Changing a helical minibinder against a Methylobacterium DUF6894 protein

A valine on one of the target's helices sits at the centre of this site, and the starting binder gathers side chains from its first and third helices around it. The target is a DUF6894 family protein from an unclassified Methylobacterium, and the binder is a three-helix design of 65 residues.

Target sequence: MPLFRFHLRSLAGLESDDEGLQFPDLETAYLEACRAIPGMAIDFVRSGLNPMSYAFEITDAAGRRLIEVPFSERLRDGRRPRRPKRPRRPAPRTPPHERRSMAETVYHLRCSYRFADTRQGMAVDTRSVKARNADTAIAAAQKVCLDPPDMQLVSAFLISLEGTIVWSKHVPCEPAHWAEATRGVPRFAQV

Starting binder: SNEELYDLFLLPLISNYDEVLEYPDEDITEEIVDYFMENYPGYKDKEEVRKIYKEALEQIKKIER

Structure prediction before any mutation:
């Protein structure tokens, strides 16, 4: 199984994960990172630290950056409770699907980008994709693969409302060149 | 346990920390405690629940942005 490293990025810099963990794929590593964030955020708050300024930077064994997971994205559920102190029910209670089943469900497309310059960290973009089913949502997500002018896509995950990754893309951001870094040509996908 | 309850309160406070830091509303405390008592029937001492919530709230106020 491949090894993934879970570095911790903050305003103070990057705290390296020298151990790493083995998972069958990046998707599994990402989901485990997401699962760990609430517990870590509690520990940070108990220690007087602000978890909202932290992020996981997931790399492979060689240190190639694969995805960034800001704690704020996993922890944030809204700015202020606009609802009159009625937290939502913890589990779906057989919601009447009549209209929602006919229409669409919501998927989240999460993209991680590397900056073209020496800027540390990654840019993360999250958007909603409404679709009747996973196949339609996947088709929509596959059309959203344009690199911004000063950034390169590194990974994209399409996540169902239930938290299942229904589609993913690891951009071979420098496919041959990056894969052949052992030949002493360590460049990102600049052509 | 009281430790578990404390952590249980920290999660939603972390999720909404921007509002908590800018909008500390004591009136909301009672409504949150009442909601908790209704949805977690294993906790019977409302005063203890209120105390633990206030402790969690004070901890959130101590962190920096």

Every verdict on binding here is computed from predicted structures, with nothing measured.

That valine is target V45, met by binder L10, I14, Q59, I60 and I63. Next door, target R46 pairs with binder E3 and D7. Each step alters the incumbent, meaning the best design so far, and its changes carry forward only if the variant replaces it.

Step 1. The change is L to R at position 10, where the binder's first helix rests a leucine on target V45. Set against the incumbent, the variant is predicted to bind far worse. It has no reliable placement on the target, probably because a long, charged side chain is a poor partner for a nonpolar valine.

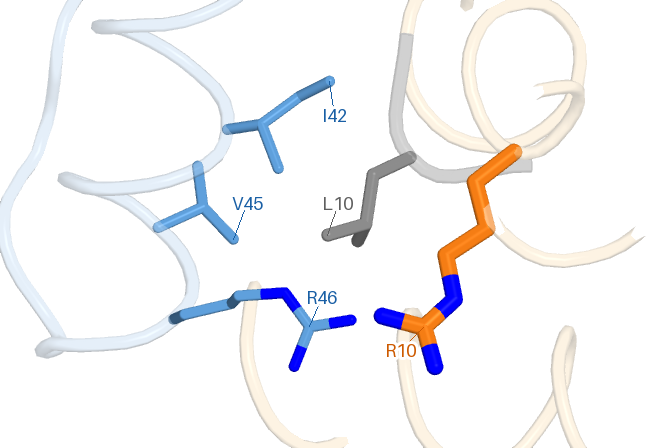
L to R at position 10, overlaid on the earlier pose, with the old side chain gray, the new one orange and target I42, V45 and R46 blue. These views use one predicted model apiece and draw its polar contacts as dashes; the text follows the consensus of the predictions, so the two can differ.

Step 2. Q to E at position 59 alters a third-helix glutamine that lies against target V45 and hydrogen bonds to its backbone. The predicted outcome, relative to the incumbent, is a large loss. No dependable bound structure emerges. Glutamate has nearly the same shape but lacks the amide's hydrogen bond donor, so it likely leaves a negative charge facing a backbone oxygen.

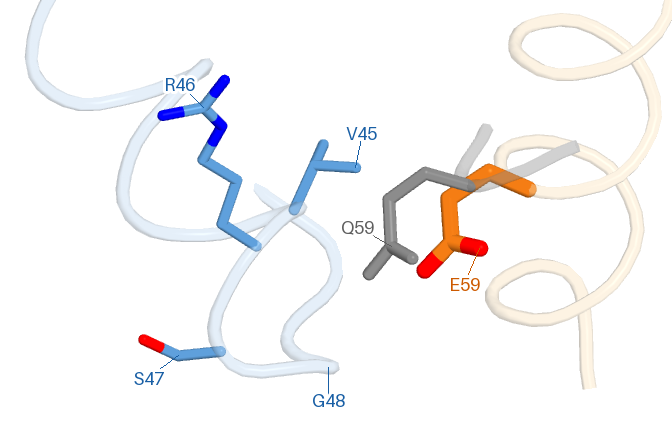
Q to E at position 59, beside target V45, R46, S47 and G48.

Step 3. D to S at position 7 comes with I to A at position 60. The aspartate touches target I42 and forms a salt bridge with R46, while the isoleucine meets target V45. Think of the pair as a severe downgrade to predicted binding. The binder's position becomes uncertain. Both replacements may be too small to maintain the old contacts, but their effects cannot be separated.

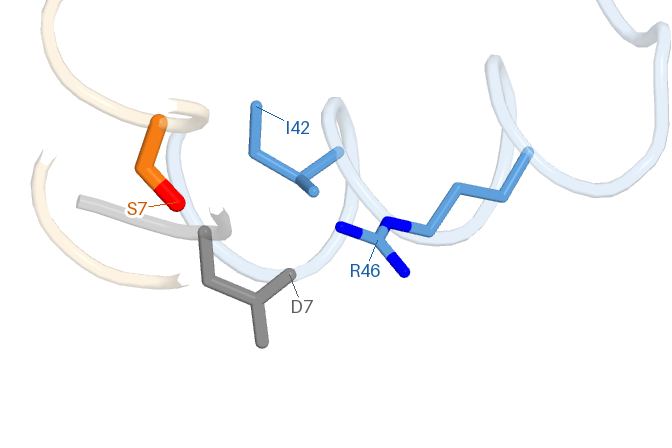
D to S at position 7, with target I42 and R46.

Step 4. The changes are Y to M at position 6, which leans on target R46, and I to H at position 63, which nestles against target V45, G48, L49 and N50. Here is what they do: they sharply lower modelled affinity. The complex cannot be placed with confidence. Losing the ring beside the arginine, putting a polar group in a snug spot, or both could be responsible.

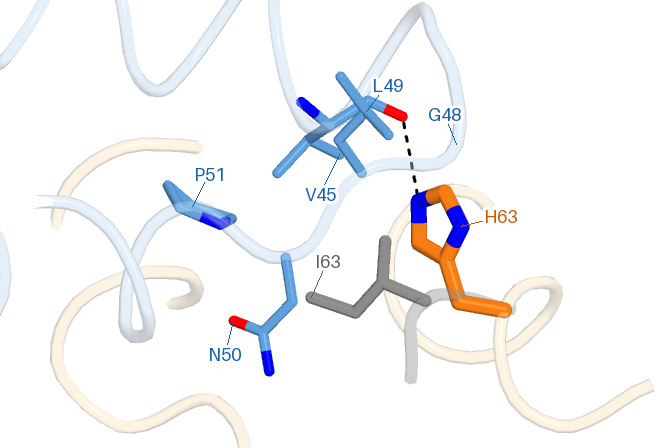
I to H at position 63, with target V45 and G48 through P51.

Step 5. N to D at position 16 adds a charge where the first helix only grazes target R79 and P81. On this target, the prediction is a probable wash, so the starting design remains the incumbent. The aspartate forms a salt bridge with target R80, but at the edge of an interface such a pair may only repay the cost of displacing water.

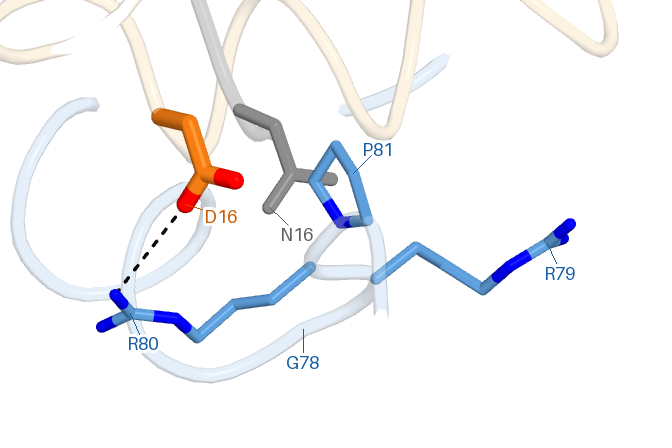
N to D at position 16, near target G78, R79, R80 and P81.

Step 6. I to L at position 14 accompanies E to F at position 31. The isoleucine sits among target A41, V45, P51, M52 and L75, and the second-helix glutamate lies against target K85. Compared with the incumbent, the variant is predicted to bind better, and both changes carry forward. Binder L14 keeps target V45, P51 and M52, the phenylalanine brushes target R86, and binder Y17 gains a hydrogen bond to target N50. Leucine's different branching may let the helix settle differently, though neither change can claim the credit alone.

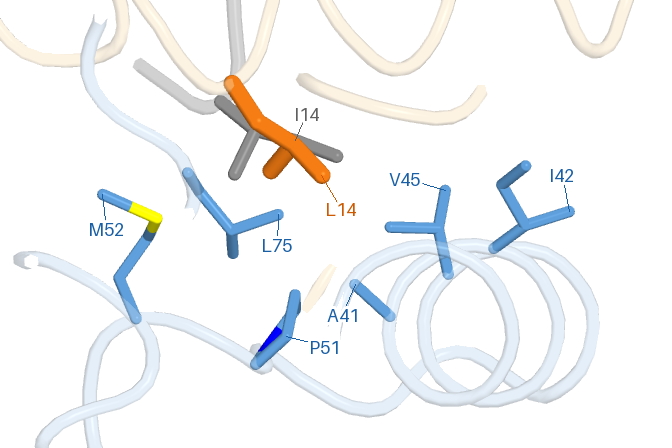
I to L at position 14, among target A41, I42, V45, P51, M52 and L75.

Step 7. R to M at position 65 removes the side-chain charge from the binder's last residue, which just reaches target N50. Against the incumbent, the computed outcome is a loss. Methionine finds no lasting partner, the binder moves, and its Y17 loses both the hydrogen bond to target N50 and the contact with M52. The harm may therefore be indirect.

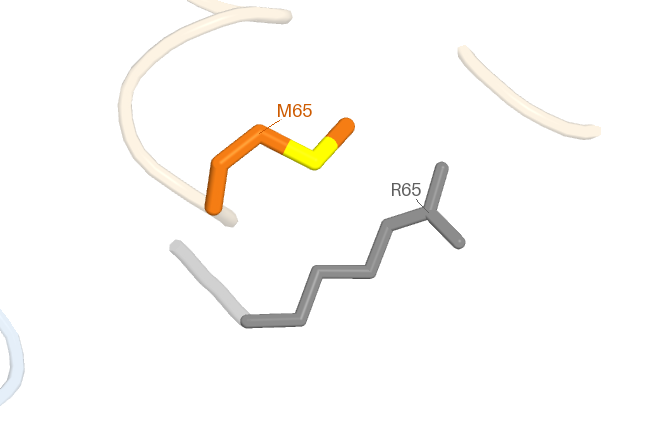
R to M at position 65, with the old binder overlaid on the new pose and no target residue in range.

Step 8. N to Y at position 16 replaces an asparagine that now skims target R82. Think of this as neutral for predicted binding, and the asparagine stays. The ring lies against target R80 and P81, yet like the earlier aspartate it adds contact without benefit, suggesting that this patch contributes little.

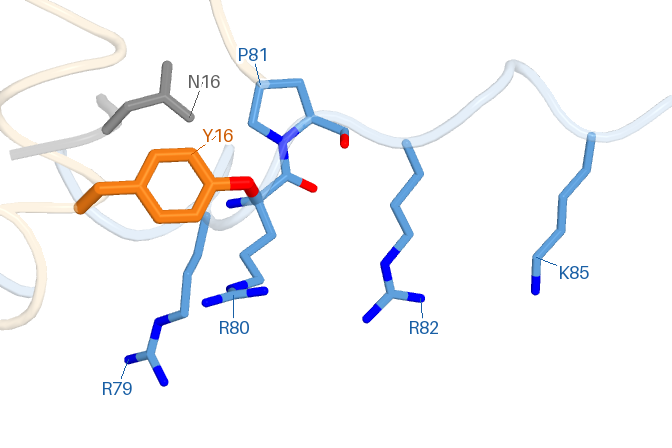
N to Y at position 16, near target R79 through R82 and K85.

Step 9. F to A at position 31 trims away the ring that lightly touches target R86. Here is its effect on this binder: it lowers expected affinity. Alanine makes no consistent contact, and the pose changes. The ring may help position the binder, although so faint a contact does not explain the loss.

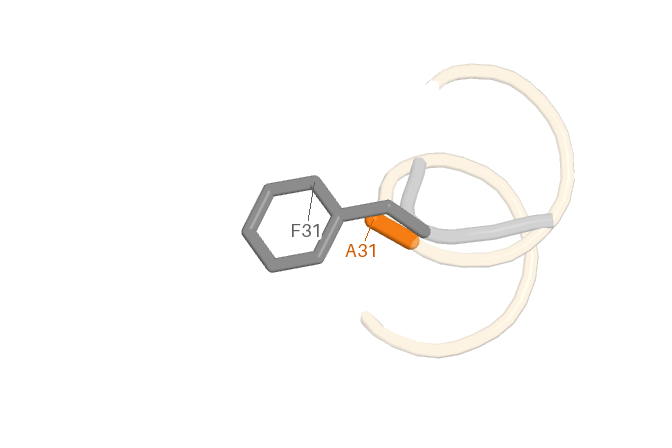
F to A at position 31, with the old binder overlaid on the new pose and no target residue nearby.

Step 10. P to Y at position 12 replaces a first-helix proline with no regular partner on the target. The prediction is a probable improvement, and this variant becomes the incumbent. The tyrosine rests on target P81 as the binder repositions. Proline lacks the backbone NH that a helix uses for hydrogen bonding, so the gain could reflect a more regular helix as well as the new contact.

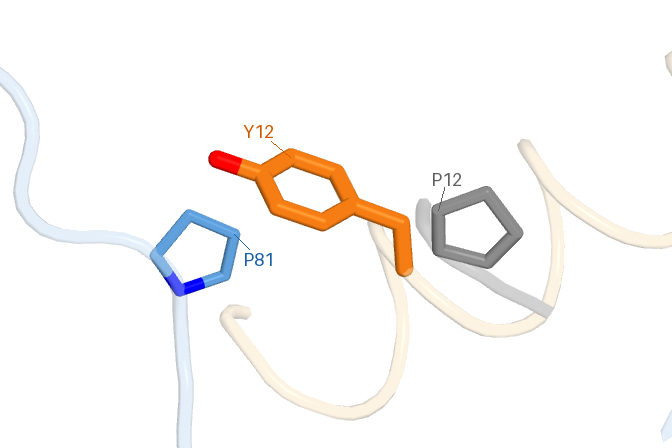
P to Y at position 12, with target P81.

Step 11. E to A at position 64 removes a charge at the end of the third helix, where the glutamate holds nothing on the target. Weighed against the incumbent, its computed binding is better, and the change is kept. Alanine only brushes target N50, too little to explain the gain, though its preference for helices may help. In this incumbent's model, binder Y12 and F31 face the target's C-terminal tail, a reminder that predicted contacts can move far from the changed residue.

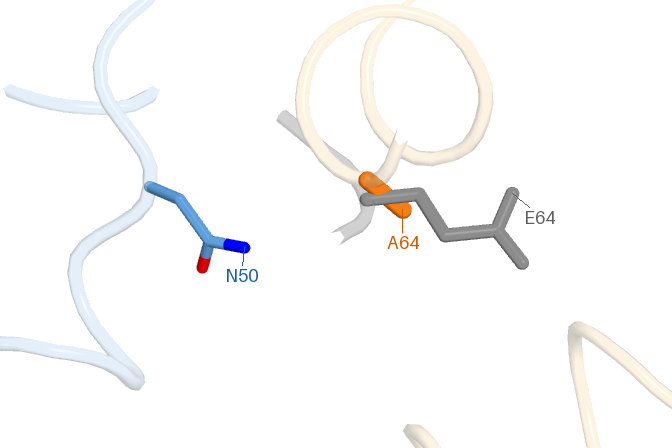
E to A at position 64, near target N50, with the old binder overlaid on the new pose.

Step 12. F to Y at position 31 adds a hydroxyl to the ring now lying on target P186 and V191. With the incumbent as the comparison, the predicted outcome is a wash, and phenylalanine stays. Tyrosine retains the contact with target P186. Together with the earlier alanine result, this suggests that the ring is the useful feature.

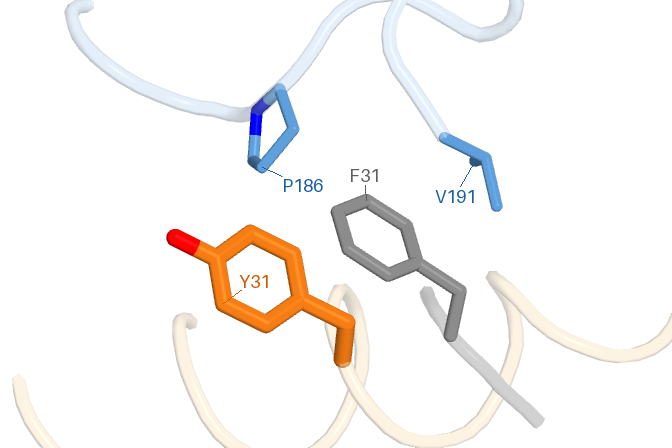
F to Y at position 31, beside target P186 and V191.

Step 13. I to N at position 60 puts an amide where the third helix presses on target V45. Think of it as a major downgrade to modelled binding. Asparagine hardly reaches the valine, and the binder shifts. Its S15 and N16 pick up target L75 and P81, but its Y17 leaves target N50 and M52, and its D18 loses a salt bridge with target R76. A nonpolar side chain here probably helps hold the whole pose.

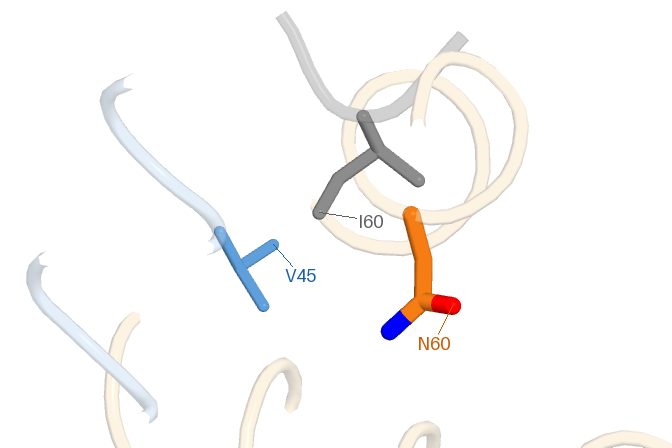
I to N at position 60, with target V45.

Step 14. Y to R at position 23 is paired with Y to F at position 35. The first tyrosine, in a loop, grazes target F188. The second covers target G184, V185 and P186 and hydrogen bonds to the G184 backbone. Here is what the pair does: it leaves predicted affinity about the same, so neither is kept. Arginine hydrogen bonds to the backbone of target V191, while phenylalanine preserves the packing without the hydroxyl's bond. That bond may be dispensable, or the changes may offset each other.

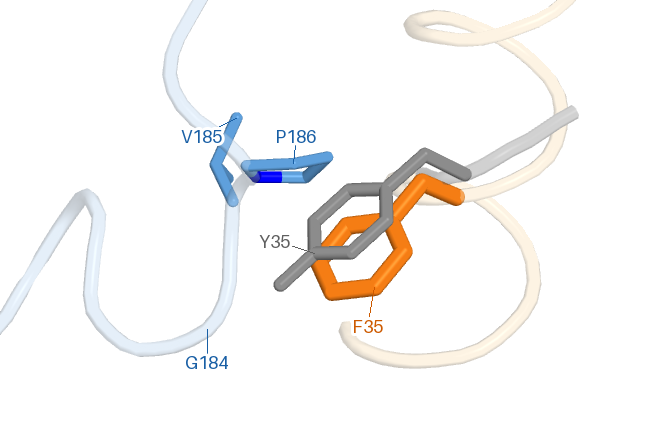
Y to F at position 35, with target G184, V185 and P186.

Step 15. D to Y at position 7 replaces the aspartate that touches target I42 and pairs with the charge of R46. On this target, the prediction is a probable impairment, and a large one. Tyrosine meets both residues and hydrogen bonds to the arginine, but the salt bridge is gone. As the pose moves, binder L14 gains target L75 and binder Y6 loses target R46. The site seems to prefer a compact negative charge, which also fits step 3.

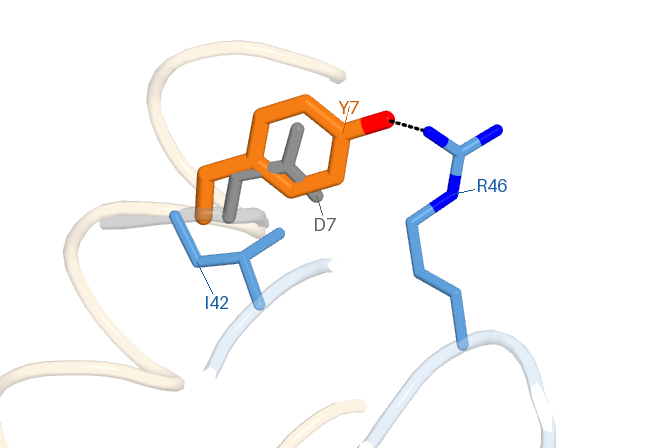
D to Y at position 7, beside target I42 and R46, with the old binder overlaid on the new pose.

Step 16. V to K at position 20 changes a first-helix valine that sits against target F188. The expected outcome for binding, relative to the incumbent, is a loss. Lysine finds no stable contact, and the binder sits differently. Its flexible, charged side chain probably favors water over the nonpolar contact that valine supplies.

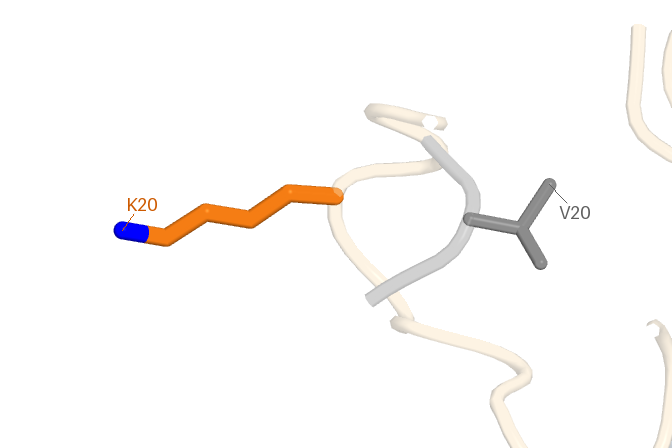
V to K at position 20, with the old binder overlaid on the new pose and no target residue close enough to show.

Step 17. Y to M at position 12 comes with V to Y at position 20. Both old residues touch target F188, and the tyrosine also meets target V185 and hydrogen bonds to the P186 backbone. Judged against the incumbent, predicted binding is far worse. In the altered pose, methionine lies on target P81 and the new tyrosine just brushes it. Binder S15 and F31 gain target L75 and P84, while binder Y17 loses target N50 and M52. Losing hold of the tail is a plausible cause, but neither change is isolated.

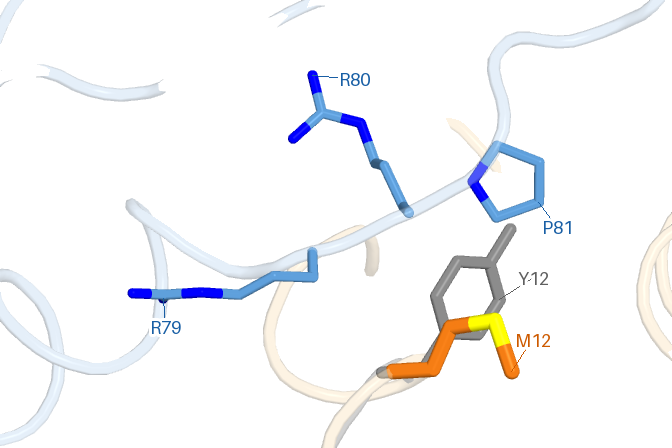
Y to M at position 12, near target R79, R80 and P81, with the old binder overlaid on the new pose.

Step 18. D to W at position 18 exchanges the salt-bridge partner of target R76 for a large aromatic residue. Think of this as a steep downgrade to computed binding. Tryptophan lies against the arginine, but the binder moves, its S15 bonding to the backbone of target L75 and its Y17 leaving target N50 and M52. As at position 7, a ring apparently cannot stand in for the charge pair.

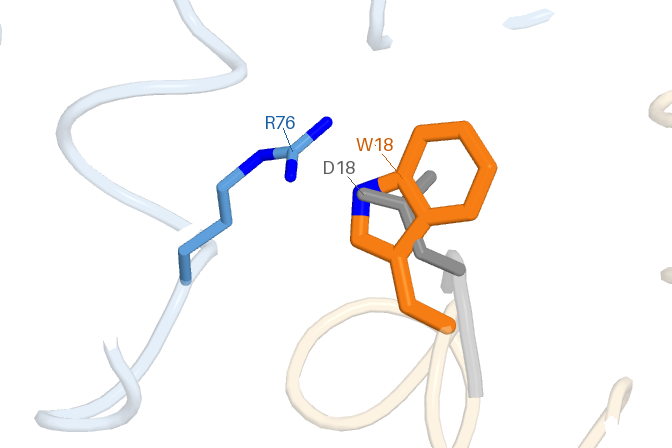
D to W at position 18, beside target R76, with the old binder overlaid on the new pose.

The best design overall is the incumbent from step 11, predicted to bind far better than the start and with a confidently modelled interface. It carries P to Y at position 12, I to L at position 14, E to F at position 31 and E to A at position 64.

Final binder: SNEELYDLFLLYLLSNYDEVLEYPDEDITEFIVDYFMENYPGYKDKEEVRKIYKEALEQIKKIAR

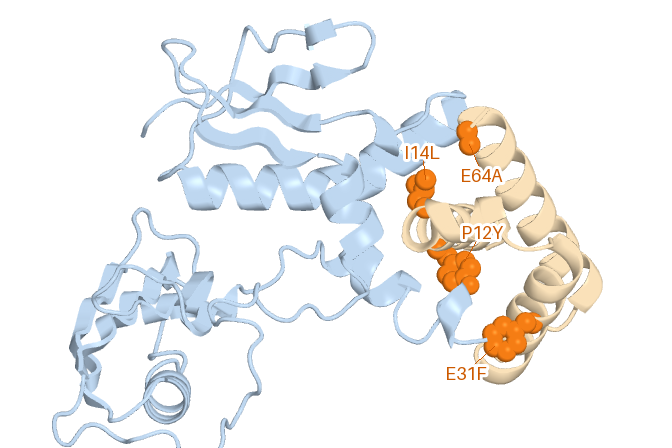
The final complex, with the target pale blue, the binder pale orange and side chains that differ from the start as orange spheres.

The predictions favor a binder that surrounds target V45 with nonpolar side chains at positions 10, 14, 60 and 63, and offers its backbone a hydrogen bond from Q59. They favor compact acidic residues opposite the target's arginines, with binder D7 at target R46 and binder D18 at target R76. Binder Y17 against target N50 and M52 seems to mark the preferred pose, since several poorer variants lose those contacts.

At the target's tail, from G184 to V191, the models favor aromatic rings at binder positions 12 and 31 and a small nonpolar residue at 20, although the partners of these positions vary between models. Position 16 tolerates both replacements tried, and position 31 accepts either phenylalanine or tyrosine. Binder A64 and R65 are preferred for reasons their contacts leave unclear.

The predictions argue against adding charge or polarity around target V45, trading the salt bridges at binder positions 7 and 18 for bulky rings, placing lysine at position 20, or cutting position 31 down to alanine.